Designing a nanobody against a bacterial DUF427 protein

The target is a bacterial protein containing a DUF427 domain. The site of interest spans helix, strand and loop, and mixes charged side chains with aliphatic and aromatic ones.

The target sequence is: MTEQEHNAHVSPADAPYVAKVGGTVIARSDRAVILQEVSPRKTYPPVIYFPLEDVEQRHLLASDHHSFCPIKGDAGYYSLRTGGETLENAVWFYPDPLPMVAGVKGHVAFYPDRVTVEKV

The starting nanobody is: QVQLVESGGGLVQAGGSLRLSCAASGFTVSRFSMYWYRQAPGKEREWVAAIYPRDGDTEYADSVKGRFTISRDNAKNTVYLQMNSLKPEDTAVYYCYVLLLGRYWGQGTQVTVSA

Structure prediction before any mutation:
């Protein structure tokens, strides 16, 4: 099997990370993982995945939204509630990730246009 | 394997009380948000109560606040819903749910409140 043009790689984060909405901390973890996705033409921005146990779960709402990625698998979603607002489907996860990205199992990620994710 | 088993439902007169139980296996109830939902005939499933990990803070829907109490027993890995001052509009199938990266619902337990 030759190297594929569309790849993803998961590695441990090199630092603790925090996820925030406004002034509210949604997650803080020293055990995050980073997913790096590449194509033949570009390298995508890295995505920080937080263990669910490190997320402030009172902010998460169940969602029936789902999607599929051919190299990552089936994705599930949560919405975020904070400050009287609901950010619909702002959180995603792969409950049974495909082998290339197995390291994101048990973790969630946040859309960066709605959630600030930064190193501590 | 994550499993949730509800029990304690039944027929009760208005003004009465019931305690529902949700026995959990495959995870530790104190580490994840645990919820009760209910679904009345012809209606969508609605949230009723939550108990949150670690400190055990609780939250309730307005329609049940002051009447229902969610709690947990970590030694038995079980979550409870104490339902007092029951009304006919509380008639529903009650479901236990865990926030654990997927859809982990119990089978439900029927609560019927007669006038």
């Amino acid at each position: 099997m030759t190297e594929q043009e569309h790849n993803a790689h998961v590695s441990p984060a090199d630092a603790p990370y925090v996820a925030k909405v406004g002034g509210t901390v949604i997650a803080r973890s020293d055990r995050a993982v980073i997913l790096q996705e590449v194509s033949p033409r570009k390298t995508y921005p890295p995505v920080i995945y937080f263990p669910l146990e490190d997320v402030e779960q009172r902010h998460l709402l169940a969602s029936d939204h789902h999607s599929f990625c051919p190299i990552k698998g089936d994705a599930g979603y949560y919405s975020l509630r904070t400050g009287g607002e609901t950010l619909e489907n702002a959180v995603w996860f792969y409950p049974d990730p495909l082998p290339m990205v197995a390291g994101v199992k048990g973790h969630v990620a946040f859309y960066p246009d709605r959630v600030t994710v930064e190193k501590v | 394997q994550v499993q949730l088993v509800e029990s304690g439902g039944g027929l009760v007169q208005a003004g009465g009380s019931l305690r529902l139980s949700c026995a959990a296996s495959g995870f530790t109830v104190s580490r994840f948000s645990m919820y009760w939902y209910r679904q009345a005939p012809g209606k969508e499933r609605e949230w009723v109560a939550a108990i949150y990990p670690r400190d055990g803070d609780t939250e309730y829907a307005d329609s049940v606040k002051g009447r229902f109490t969610i709690s947990r027993d970590n030694a038995k890995n079980t979550v409870y819903l104490q339902m007092n001052s029951l009304k006919p509009e509380d008639t529903a199938v009650y479901y236990c749910y865990v926030l654990l990266l997927g859809r982990y619902w119990g089978q439900g337990t029927q609560v019927t409140v007669s006038a």

Residues are numbered sequentially along each chain, not by an antibody scheme. All structures and outcomes here are computed rather than measured, and real binding may differ. Each trial modifies the best design so far, the incumbent, and is compared with it.

What does G102K, in CDR3, do to affinity for the target? It is predicted to lower it. A flexible glycine gives way to a long, positively charged lysine, but neither version settles into a reliable position on the target, so contacts cannot explain the loss.

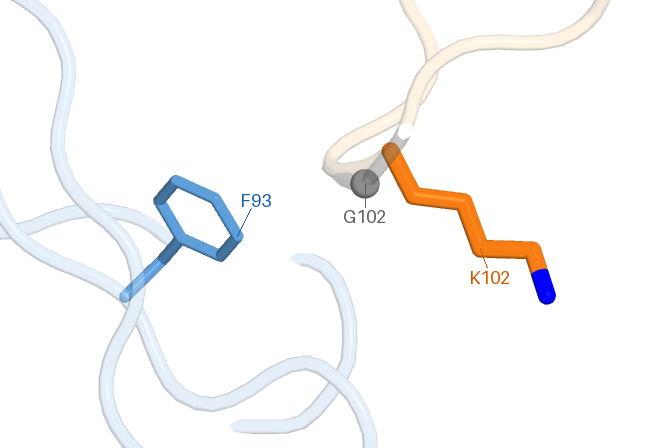
G102K is shown with target Phe93, with the old side chain in gray, the new one in orange and the target in blue. Each close-up shows one of several predicted models, with close polar atoms joined by dashes; a bond that most other predictions lack is treated as absent in the text.

Does F32Y/L99I/L101A make the binder stick better? No, predicted binding is worse. These replacements add a hydroxyl in CDR1, and reshape one CDR3 leucine while shortening another. There is still no dependable model of the complex to show which matters.

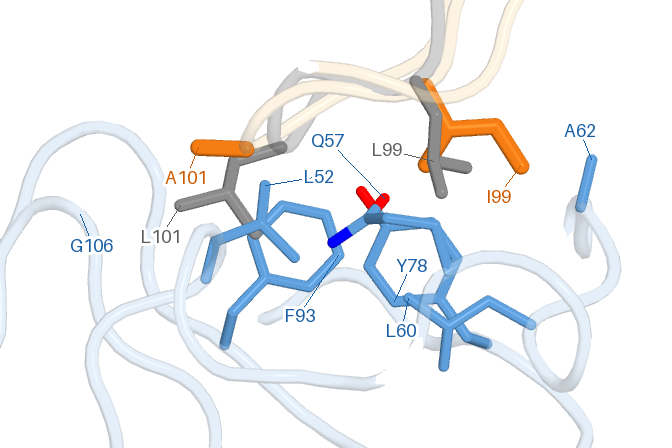
L101A and L99I are shown with target Leu52, Leu60, Tyr78 and Phe93.

Does F32N/L99N/L101Y help the nanobody bind? No, it is expected to bind worse. All three positions become more polar, which might remove useful hydrophobic surface, but the binder's placement remains uncertain. The starting design is still the incumbent.

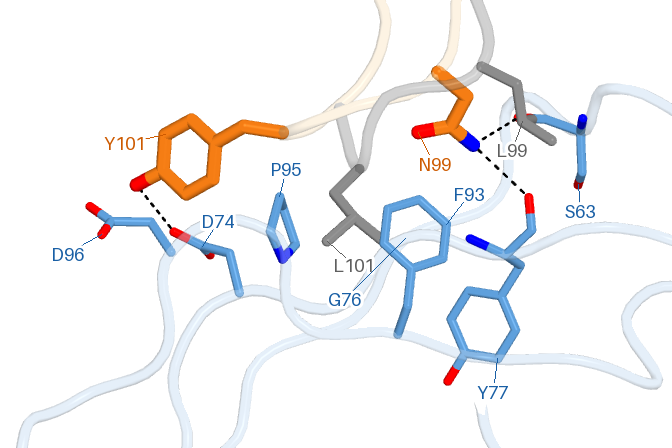
L101Y and L99N are shown with target Tyr77, Phe93 and Pro95, with the old binder laid onto the new pose.

Does Y52F/L100I/L101F give the target a stronger partner than the incumbent? Yes, a far stronger one in the prediction, and all three replacements are carried forward. The binder now takes up a defined position. Its Phe101 rests against target Leu52, Phe93 and Gly106 and makes a backbone hydrogen bond to target Tyr78. In CDR2, binder Phe52 lies against target Arg58, while binder Ile100 only grazes target Leu52 and Tyr78. An aromatic ring on a hydrophobic patch is a plausible anchor, though this trial alone cannot divide the credit.

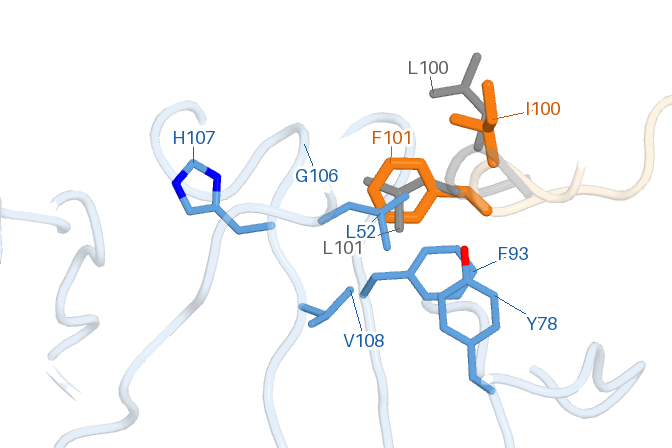
L101F and L100I are shown with target Leu52, Tyr78, Phe93 and Gly106.

What does R54H/L99T/I100Y do to affinity? It sharply lowers the predicted affinity, and the defined pose disappears. Binder Arg54 had formed a salt bridge with target Glu56, which a shorter, mostly neutral histidine is unlikely to keep. Threonine offers less hydrophobic surface where binder Leu99 met target Ala62 and Tyr78, and tyrosine adds bulk next door. Any of these could contribute.

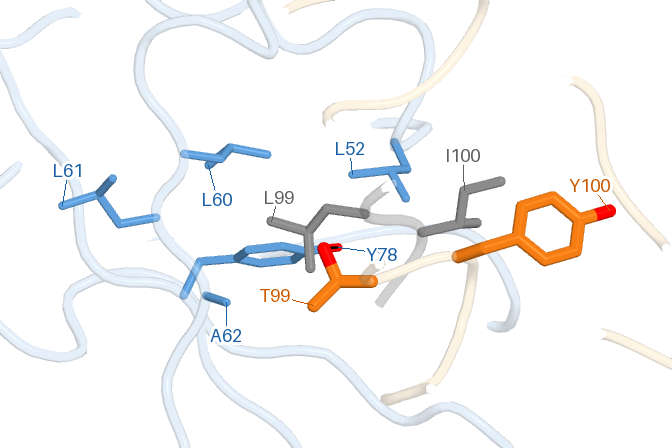
L99T and I100Y are shown with target Leu52, Leu60, Ala62 and Tyr78.

Does F52L make the binder stick better? No, modelled binding is much worse, with no reliable pose left. Binder Phe52 had presented a flat ring to target Arg58. Leucine is also hydrophobic, so the loss suggests that this contact depends on the ring's shape or aromatic character.

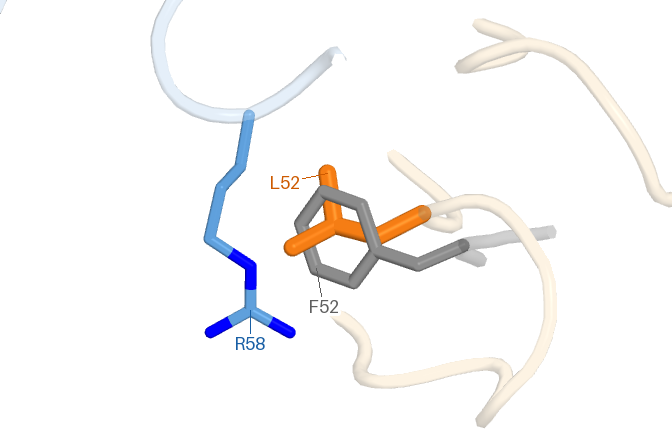
F52L is shown with target Arg58.

Does F101L improve binding? No, the design is predicted to bind far worse. Restoring the original leucine takes the ring away from target Leu52, Phe93 and Gly106, and the binder can no longer be placed with confidence. This isolates binder Phe101 as a necessary part of the earlier gain.

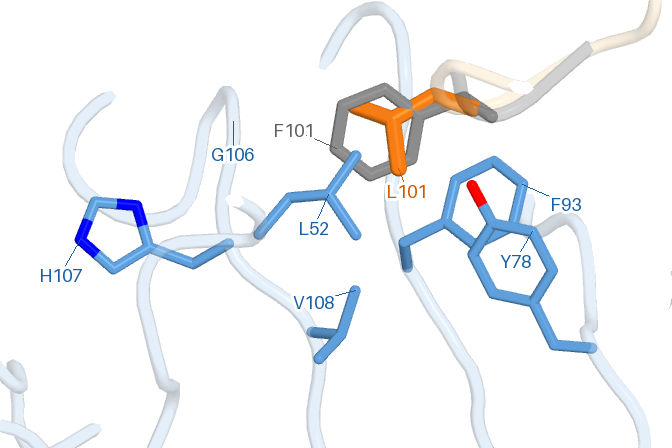
F101L is shown with target Leu52, Tyr78, Phe93 and Gly106.

Does F32W give the target a stronger partner? No, a weaker one is predicted. Binder Phe32 touches target Leu52 and Glu53, and tryptophan keeps both contacts while also reaching target Gln57. However, binder Arg31 stops packing against target Glu53. The larger ring may disturb its neighbour, so an added contact need not be a gain.

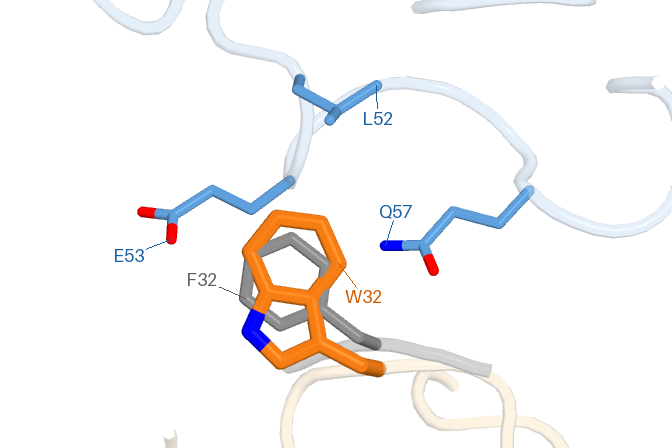
F32W is shown with target Leu52, Glu53 and Gln57.

What does R31K/R103E do to affinity? It raises the computed affinity, and the pair joins the incumbent. Binder Lys31 does what arginine did, keeping the packing and salt bridge with target Glu53 and the backbone hydrogen bond to target Gln57. Binder Glu103 still touches target Ala62 but gives up arginine's salt bridge to target Asp64. Meanwhile, binder Leu99 gains contact with target Leu60. Closer CDR3 packing may outweigh the lost charge pair, but neither replacement can be credited alone.

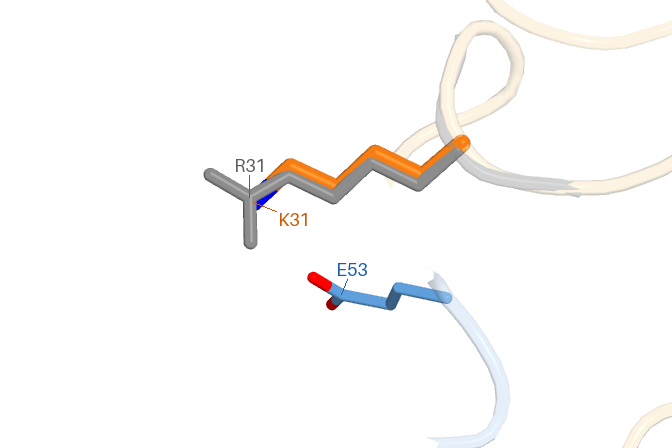
R31K is shown with target Glu53.

Does F52S make the binder stick better? No, it makes predicted binding much worse, and the pose becomes uncertain. A small, polar serine probably cannot cover target Arg58 as binder Phe52 does, which agrees with the leucine result.

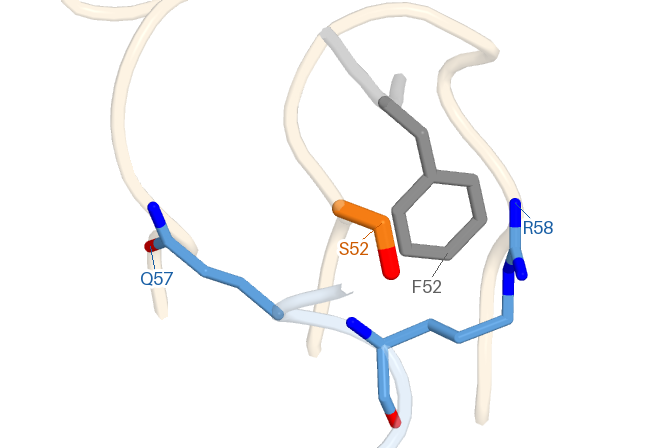
F52S is shown with target Gln57 and Arg58.

Does S33A help the nanobody bind? Yes, predicted binding goes up, and the alanine stays. The backbone hydrogen bond from this CDR1 position to target Gln57 survives, as it needs no side-chain hydroxyl, while binder Phe32 loses contact with target Glu53. The contacts do not explain the gain, although shedding a hydroxyl with no partner on the target could make the position easier to bury.

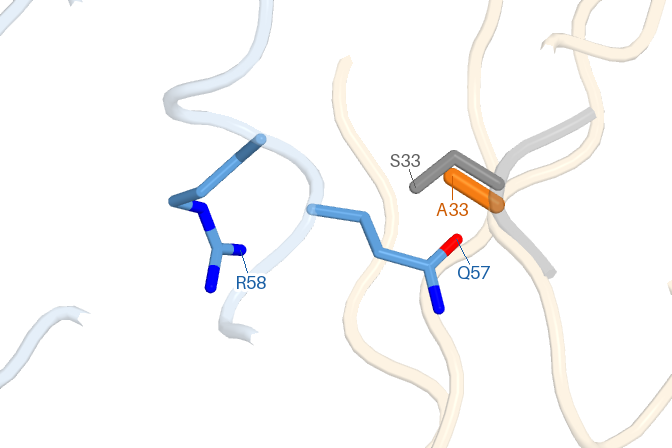
S33A is shown with target Gln57 and Arg58.

Does F101I give the target a stronger partner than the incumbent? No, the prediction is a far weaker one, without a dependable pose. Isoleucine is smaller and branches close to the backbone, so it probably cannot fit against target Leu52, Phe93 and Gly106 as the ring does.

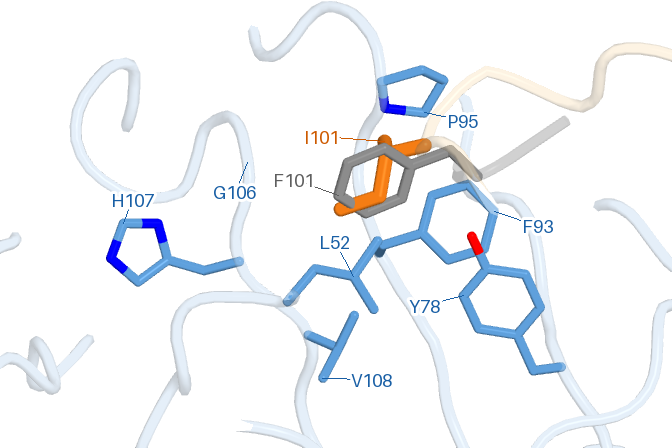
F101I is shown with target Leu52, Tyr78, Phe93 and Gly106.

What does F52Y do to affinity? It leaves predicted affinity about unchanged, so the incumbent keeps phenylalanine. Tyrosine also lies against target Arg58, and binder Phe32 regains contact with target Glu53. Either ring seems to serve. Since tyrosine was the starting residue, Y52F probably contributed little to the earlier jump.

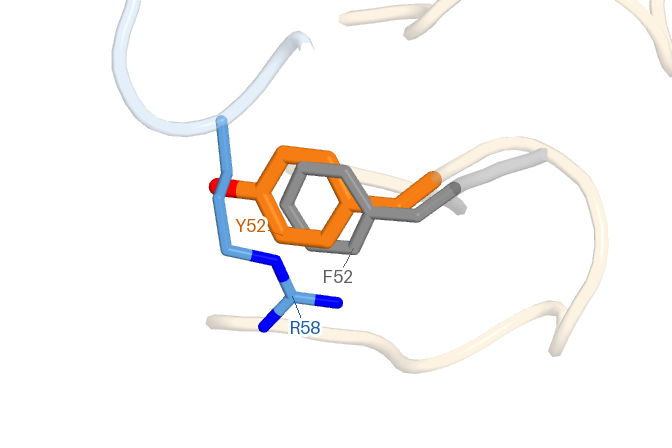
F52Y is shown with target Arg58.

Does P53N make the binder stick better? Yes, it improves modelled binding and is carried forward. Proline at this CDR2 position only brushed target Gln57. Asparagine packs against that residue and hydrogen bonds to the backbone of target Glu53, Val55 and Gln57. Binder Arg54 also gains packing against target Asp54 and a hydrogen bond to its backbone. An amide can donate and accept hydrogen bonds, which likely suits this exposed stretch of main chain, and removing proline may let the loop adjust.

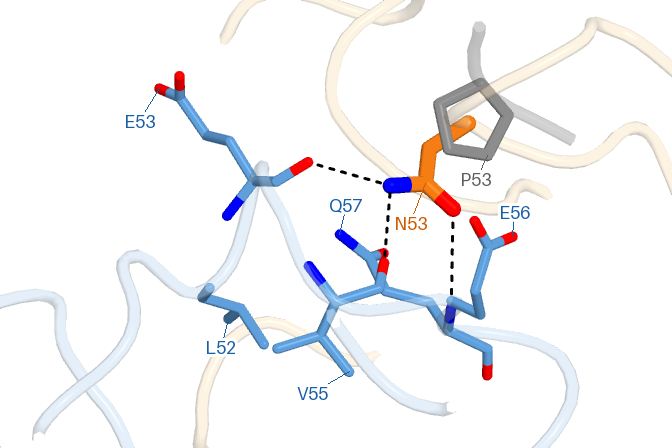
P53N is shown with target Glu53, Val55, Glu56 and Gln57.

Does F52H/L99R/F101I improve binding? No, the design is expected to bind far worse, and its placement is no longer reliable. It puts a smaller, polar ring by target Arg58, brings a charge to the contact with target Leu60, Ala62 and Tyr78, and removes the ring of binder Phe101. F101I was already very damaging alone, so the other two cannot be judged separately.

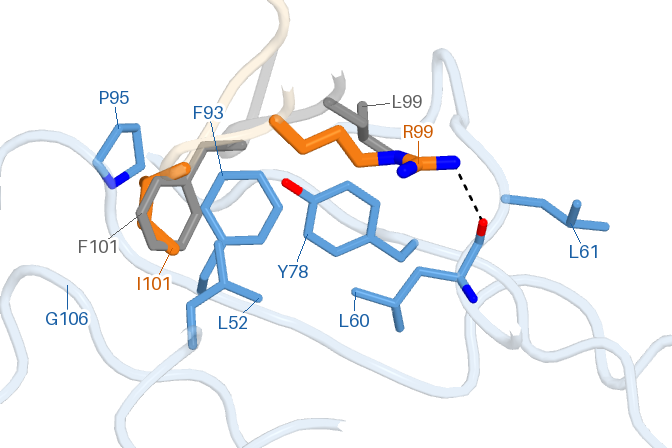
F101I and L99R are shown with target Leu52, Leu60, Tyr78 and Phe93.

Does F101L, made on the present incumbent, give the target a stronger partner? No, a weaker one is predicted, though this time the pose holds. Binder Leu101 touches target Leu52, Tyr78, Phe93, Pro95 and Gly106 and keeps the backbone hydrogen bond to Tyr78. Binder Phe32 regains target Glu53, but binder Arg54 loses its packing and hydrogen bond with target Asp54. The intervening improvements may cushion the loss of the ring, which still appears to fit better.

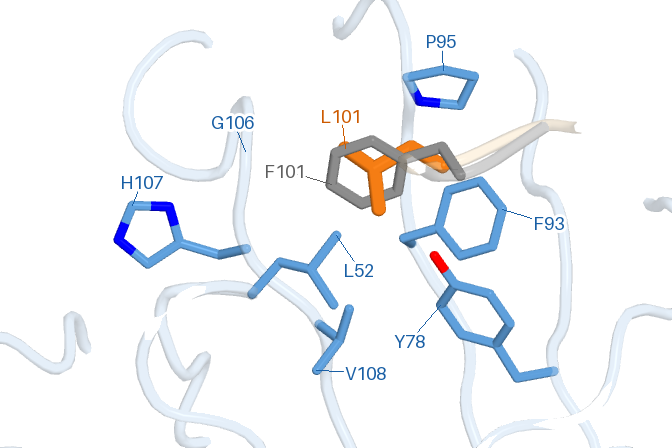
F101L is shown with target Leu52, Tyr78, Phe93, Pro95 and Gly106.

What does D55G do to affinity? It leaves computed affinity roughly where it was, and the incumbent stands. Binder Asp55, in CDR2, only skims target Arg58, and glycine makes no lasting contact. Binder Arg54 loses its hydrogen bond to the backbone of target Asp54, apparently at little net cost.

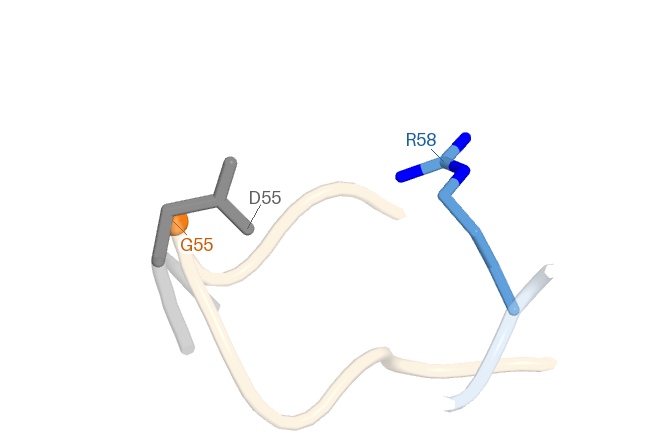
D55G is shown with target Arg58.

The best design overall carries R31K/S33A/Y52F/P53N/L100I/L101F/R103E. It has a confidently modelled interface and is predicted to bind far better than the start.

Its sequence is: QVQLVESGGGLVQAGGSLRLSCAASGFTVSKFAMYWYRQAPGKEREWVAAIFNRDGDTEYADSVKGRFTISRDNAKNTVYLQMNSLKPEDTAVYYCYVLIFGEYWGQGTQVTVSA

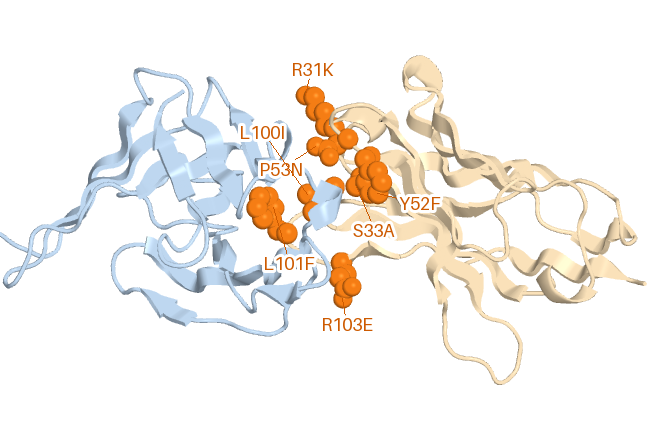
The final complex is shown with the target in pale blue, the binder in pale orange and the side chains that differ from the start as orange spheres.

So what does this target want from a binder? The predictions favor two aromatic anchors: phenylalanine at binder position 101, against target Leu52, Phe93 and Gly106, and phenylalanine or tyrosine at binder position 52, against target Arg58. Binder Leu99 adds hydrophobic contact with target Leu60, Ala62 and Tyr78, though it is never replaced alone.

Around these anchors, the predictions favor asparagine at binder position 53 to hydrogen bond with the target's backbone, and alanine over serine at binder position 33. Complementary charges complete the modelled interface, with binder Lys31 meeting target Glu53, binder Arg54 meeting target Asp54 and Glu56, and binder Glu59 meeting target Arg58, although their individual worth is untested. The binder choices that the predictions most clearly discourage are leucine or isoleucine at 101, leucine or serine at 52, and tryptophan at 32.